A phenylalanine on a loop of the target, a flavodoxin domain-containing protein from Eubacterium, offered its aromatic ring to several side chains of an 89-residue minibinder. Variants of this binder were ranked in successive rounds, each against the best design so far, termed the incumbent. Structures and binding effects alike were computed rather than measured, with a model scoring each interface.

Target sequence: MRILAIYSSKNGTSQFCVEKIKEQLGDALVLCDLNQDPVDLSGYDGYLIGGSIRMGQYPRKLKKLLKKQRDQIRTKPLVFFVNCGFPENMRDYIKGNIPVELAEHASECYCFGGRLDLAILTGTDRMVATAVTRQSNGSGRPAVALKMDQIEACAQKLKAWVEGEGE

Starting binder sequence: GGFSFLQYPEPRKAYRRLRAAARSGKGDRKELSMQMLKDLQILAAAYLAGMKKDPKQAEKELEELLKHLSPAQRKRFFELLIEYKLSNQ

## Round 1: Arg76→Glu

Arg76→Glu, in helix 4 of the binder, was far inferior to the starting design by the score. The arginine had rested against target Asn89, whereas the variant could not be placed reliably on the target. The charge reversal may have caused repulsion from the nearby target Asp92.

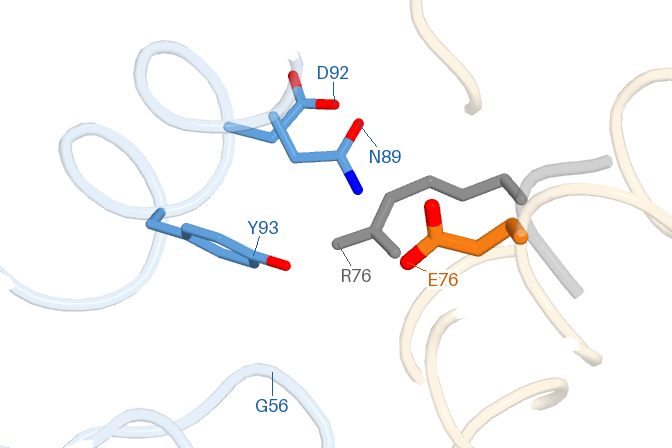
Arg76→Glu beside target Asn89, Asp92 and Tyr93, with the old side chain in gray, the new one in orange and target residues in blue. Only one of the repeated predictions is pictured each time, with dashes for its possible hydrogen bonds; a bond that most other predictions lack is treated as absent in the text.

## Round 2: Glu59→Val

Glu59→Val, in helix 3, was expected to make little difference and was not kept. A salt bridge to target Arg126 disappeared, while binder Ile82 gained contact with target Pro142. The ion pair appeared dispensable.

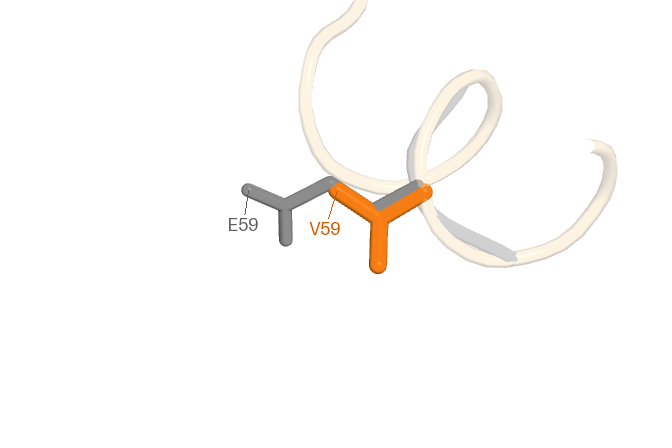
Glu59→Val, with the old binder overlaid on the new pose and no target residue near enough to be drawn.

## Round 3: Leu37→Tyr

In helix 2, Leu37→Tyr was expected to hurt greatly. Leucine had lain against target Asp92, and no dependable complex emerged with tyrosine. The larger, rigid ring may not have fitted there.

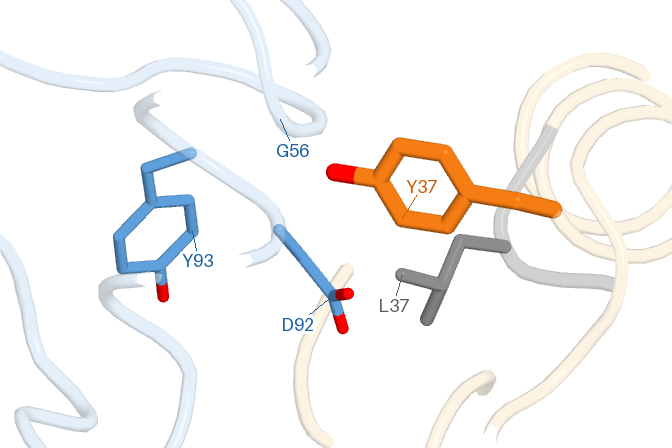
Leu37→Tyr near target Gly56, Asp92 and Tyr93.

## Round 4: Gln41→Asn

By the score, Gln41→Asn was inferior to the incumbent. This helix 2 glutamine had hydrogen-bonded to target Gln57, and the variant's placement was uncertain. Asparagine retains the amide but is one methylene shorter, so it plausibly fell short of that partner.

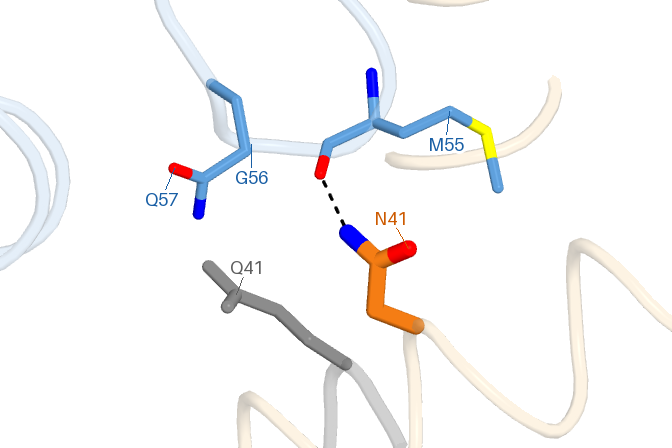
Gln41→Asn facing target Met55, Gly56 and Gln57.

## Round 5: Arg76→Pro

Arg76→Pro was expected to hurt severely. The side chain that had touched target Asn89 was gone, and the model found no convincing arrangement of the two proteins. Proline lacks a backbone amide hydrogen and may also have distorted helix 4, although the similar result with glutamate suggested that losing arginine itself mattered.

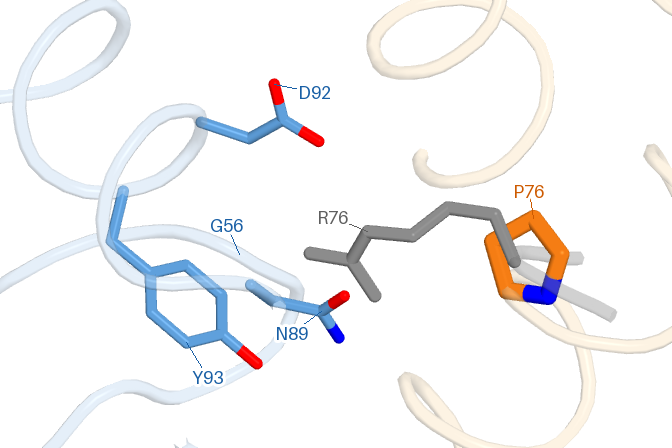
Arg76→Pro with target Gly56, Asn89, Asp92 and Tyr93.

## Round 6: Phe78→Met

The helix 4 change Phe78→Met scored about level with the incumbent and was set aside. Both side chains contacted target Ala131, suggesting that a flexible hydrophobic group could stand in for the ring.

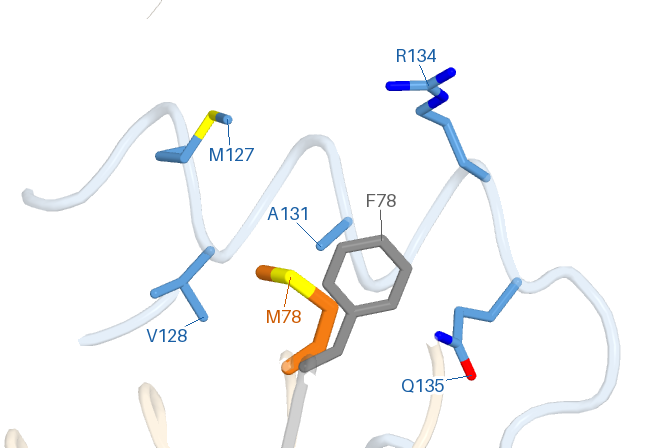
Phe78→Met alongside target Met127, Val128, Ala131 and Gln135.

## Round 7: Glu63→Asn

Neither help nor harm was expected from Glu63→Asn, so the incumbent stood. The helix 3 glutamate had formed a salt bridge with target Arg126, while asparagine made no consistent contact. As in round 2, removing one acidic partner of that arginine seemed to cost little.

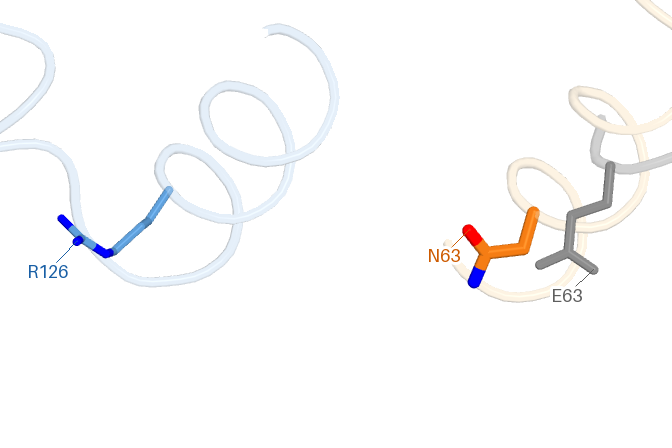
Glu63→Asn opposite target Arg126.

## Round 8: Glu79→Tyr

Glu79→Tyr gave a design far inferior by the score. From helix 4, the glutamate had leaned on target Phe86, the loop phenylalanine, and hydrogen-bonded to target Asn89, despite the like charge of target Glu88 nearby. The variant's contacts could not be assigned with confidence, but crowding by the ring may have outweighed any relief of repulsion.

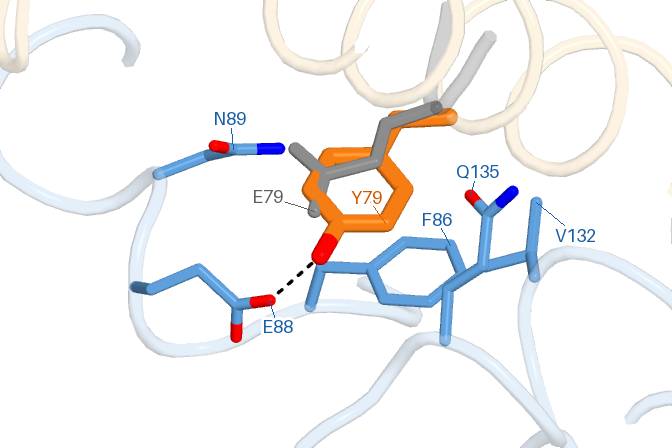
Glu79→Tyr near target Phe86, Glu88 and Asn89.

## Round 9: Ile82→Phe

Ile82→Phe was essentially neutral by the score and was not adopted. The new ring on helix 4 preserved contacts with target Phe86 and Val132 and also reached target Leu116 and Val144. The contacts did not explain why this wider reach brought no advantage.

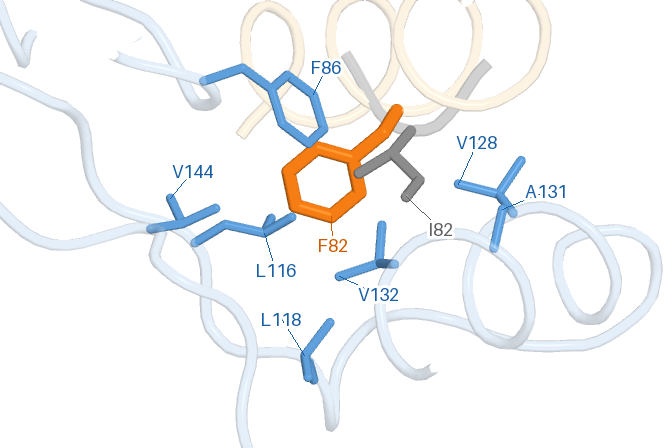
Ile82→Phe among target Phe86, Leu116, Val132 and Val144.

## Round 10: Glu83→Phe

Glu83→Phe, also in helix 4, was expected to hurt badly. The glutamate had sat against target Phe86 while hydrogen-bonding to the target's Gly56 backbone and to its Tyr93. Phenylalanine cannot supply those bonds and adds bulk, either of which might explain why the variant had no well-defined position on the target.

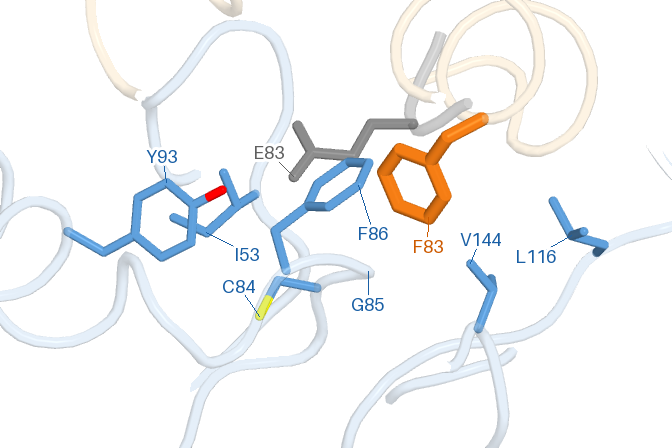
Glu83→Phe surrounded by target Ile53, Cys84, Phe86 and Tyr93.

## Round 11: Lys85→Leu

Lys85→Leu was superior by the score, and this variant replaced the starting design as the incumbent. The helix 4 lysine had only grazed target Thr124 and Asp125, whereas leucine nestled against target Leu121, Asp125, Val128 and Ala129. Binder Leu48, Pro55 and Leu81 also gained contacts with target Val128, Met127 and Val132, respectively. A branched, uncharged side chain probably suited this mostly nonpolar patch and let the binder settle along the target helix.

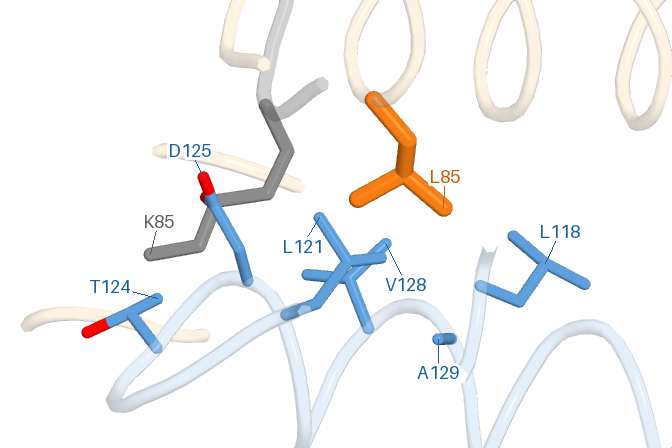
Lys85→Leu with target Leu121, Asp125, Val128 and Ala129.

## Round 12: Glu79→Ile

Made on the new incumbent, Glu79→Ile scored about the same and was not retained. Isoleucine still touched target Phe86 and avoided the like charge of target Glu88, but gave up the hydrogen bond to target Asn89 and a salt bridge that the incumbent made with target Arg141. Binder Arg76 picked up a hydrogen bond to that same asparagine, so gains and losses may have balanced.

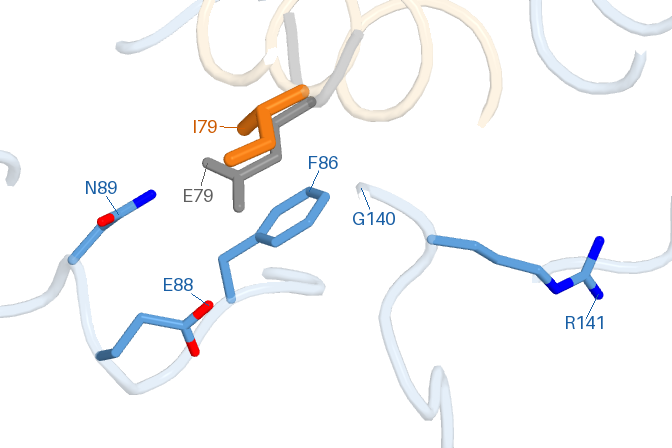
Glu79→Ile beside target Phe86, Glu88, Asn89 and Arg141.

## Round 13: Glu79→Trp

The change Glu79→Trp was expected to hurt. Tryptophan lay against target Phe86 and Asn89 without the glutamate's hydrogen bond or salt bridge. Binder Tyr47 gained contact with target Val128, but binder Ser87 lost its hydrogen bond to target Arg54. The bulky ring may have shifted helix 4, consistent with the earlier result for tyrosine.

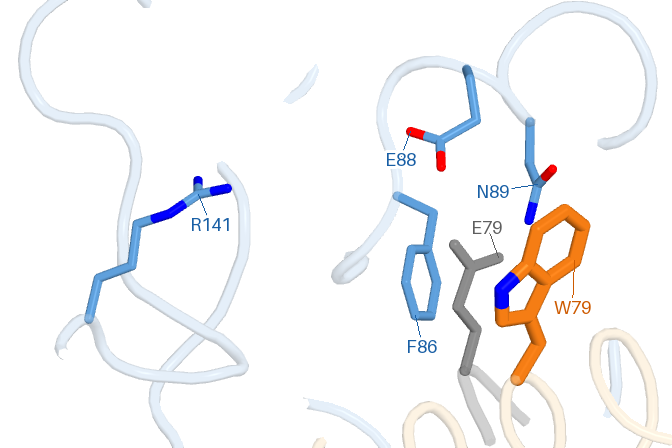
Glu79→Trp next to target Phe86, Glu88, Asn89 and Arg141.

## Round 14: Glu79→Val

With Glu79→Val the score hardly moved, and glutamate stayed. Like isoleucine, valine kept only the contact with target Phe86. Across the substitutions at binder position 79, size seemed to matter more than charge, since compact aliphatic groups were tolerated and aromatic ones were not.

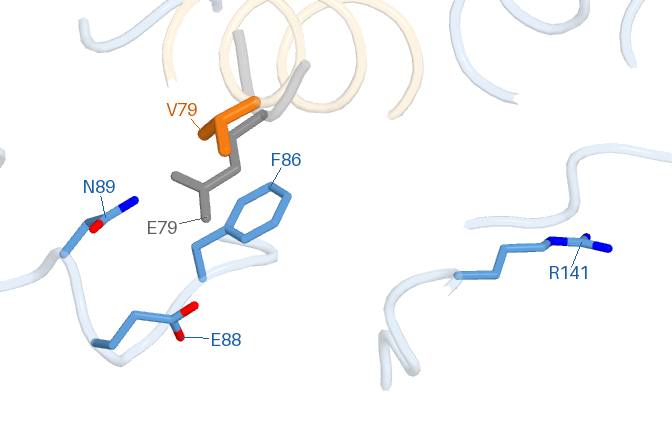
Glu79→Val shown with target Phe86, Glu88, Asn89 and Arg141.

## Round 15: Asn88→Gln

Asn88→Gln, at the end of binder helix 4, was expected to help and was carried forward with Leu85. Both amides hydrogen-bonded to target Asp125, but glutamine also packed against it. The extra methylene presumably supplied contact surface without sacrificing the polar interaction.

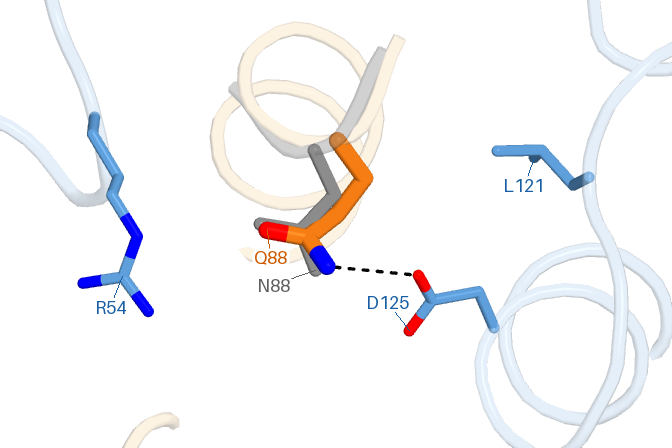
Asn88→Gln near target Arg54, Leu121 and Asp125.

## Round 16: Gln41→Glu

Gln41→Glu was on a par with the incumbent by the score and did not displace it. Glutamate maintained the hydrogen bond to target Gln57 and added contact with target Met55. Set beside the asparagine result, this suggested that side-chain length counted for more here than neutrality.

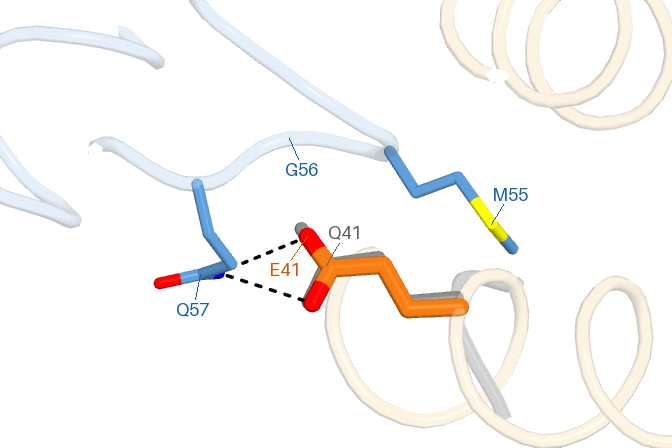
Gln41→Glu beside target Met55, Gly56 and Gln57.

## Round 17: Leu86→Met

Leu86→Met produced a design superior by the score, which became the incumbent. This helix 4 position kept its backbone hydrogen bond to target Asn11 and its contacts with target Leu116 and Val144, while exchanging target Arg115 for target Cys84, Gly85 and Gly114. Elsewhere, binder Tyr47 met target Val128, and binder Ala44 parted from target Met55. The unbranched, flexible methionine probably reached farther between the target loops, where glycines left room.

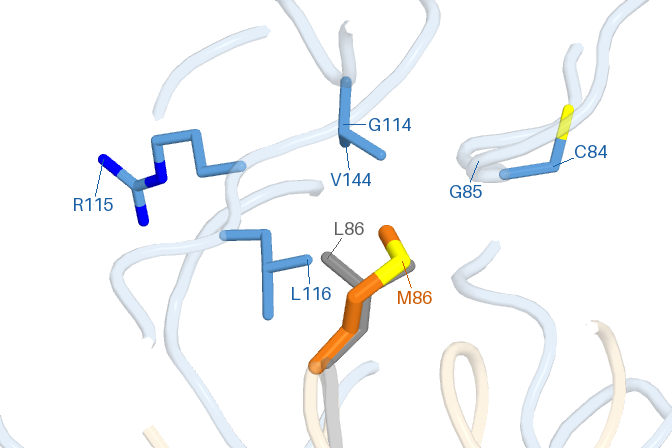
Leu86→Met among target Cys84, Gly85, Gly114, Leu116 and Val144.

## Final design and site preferences

The best design overall carried Lys85→Leu/Leu86→Met/Asn88→Gln. It was far superior to the start by the score, and its interface was predicted with confidence.

Final binder sequence: GGFSFLQYPEPRKAYRRLRAAARSGKGDRKELSMQMLKDLQILAAAYLAGMKKDPKQAEKELEELLKHLSPAQRKRFFELLIEYLMSQQ

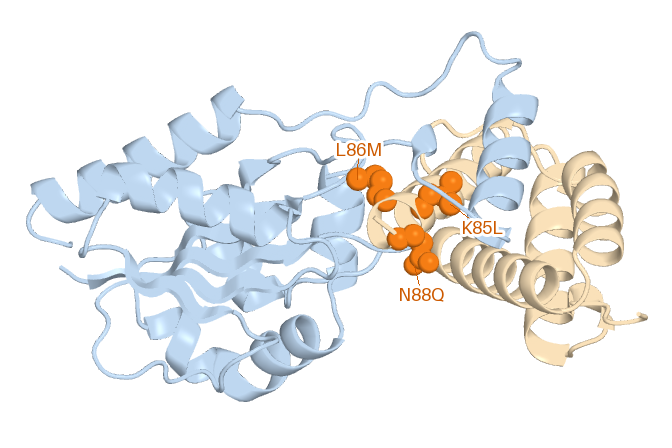
The whole final complex, with the target in pale blue, the binder in pale orange and the side chains of Lys85→Leu/Leu86→Met/Asn88→Gln as orange spheres.

The predictions favored an interface carried mainly by binder helix 4. Near its end, they preferred an aliphatic leucine at position 85 for the patch around target Leu121 and Val128, a flexible methionine at 86 for the loops around target Gly85 and Leu116, and the longer amide at 88 for target Asp125. They also favored retaining binder Glu83 as a hydrogen-bond acceptor, Arg76 beside target Asn89, Leu37 against target Asp92, and a polar side chain at 41 long enough to reach target Gln57.

Binder positions 78 and 82 accepted the alternative hydrophobic residues tried, position 79 accepted glutamate or a compact aliphatic group, and either salt bridge to target Arg126 could be spared. The changes to avoid, according to the predictions, were aromatic rings at binder positions 37, 79 and 83, glutamate or proline at 76, and a shortened side chain at 41.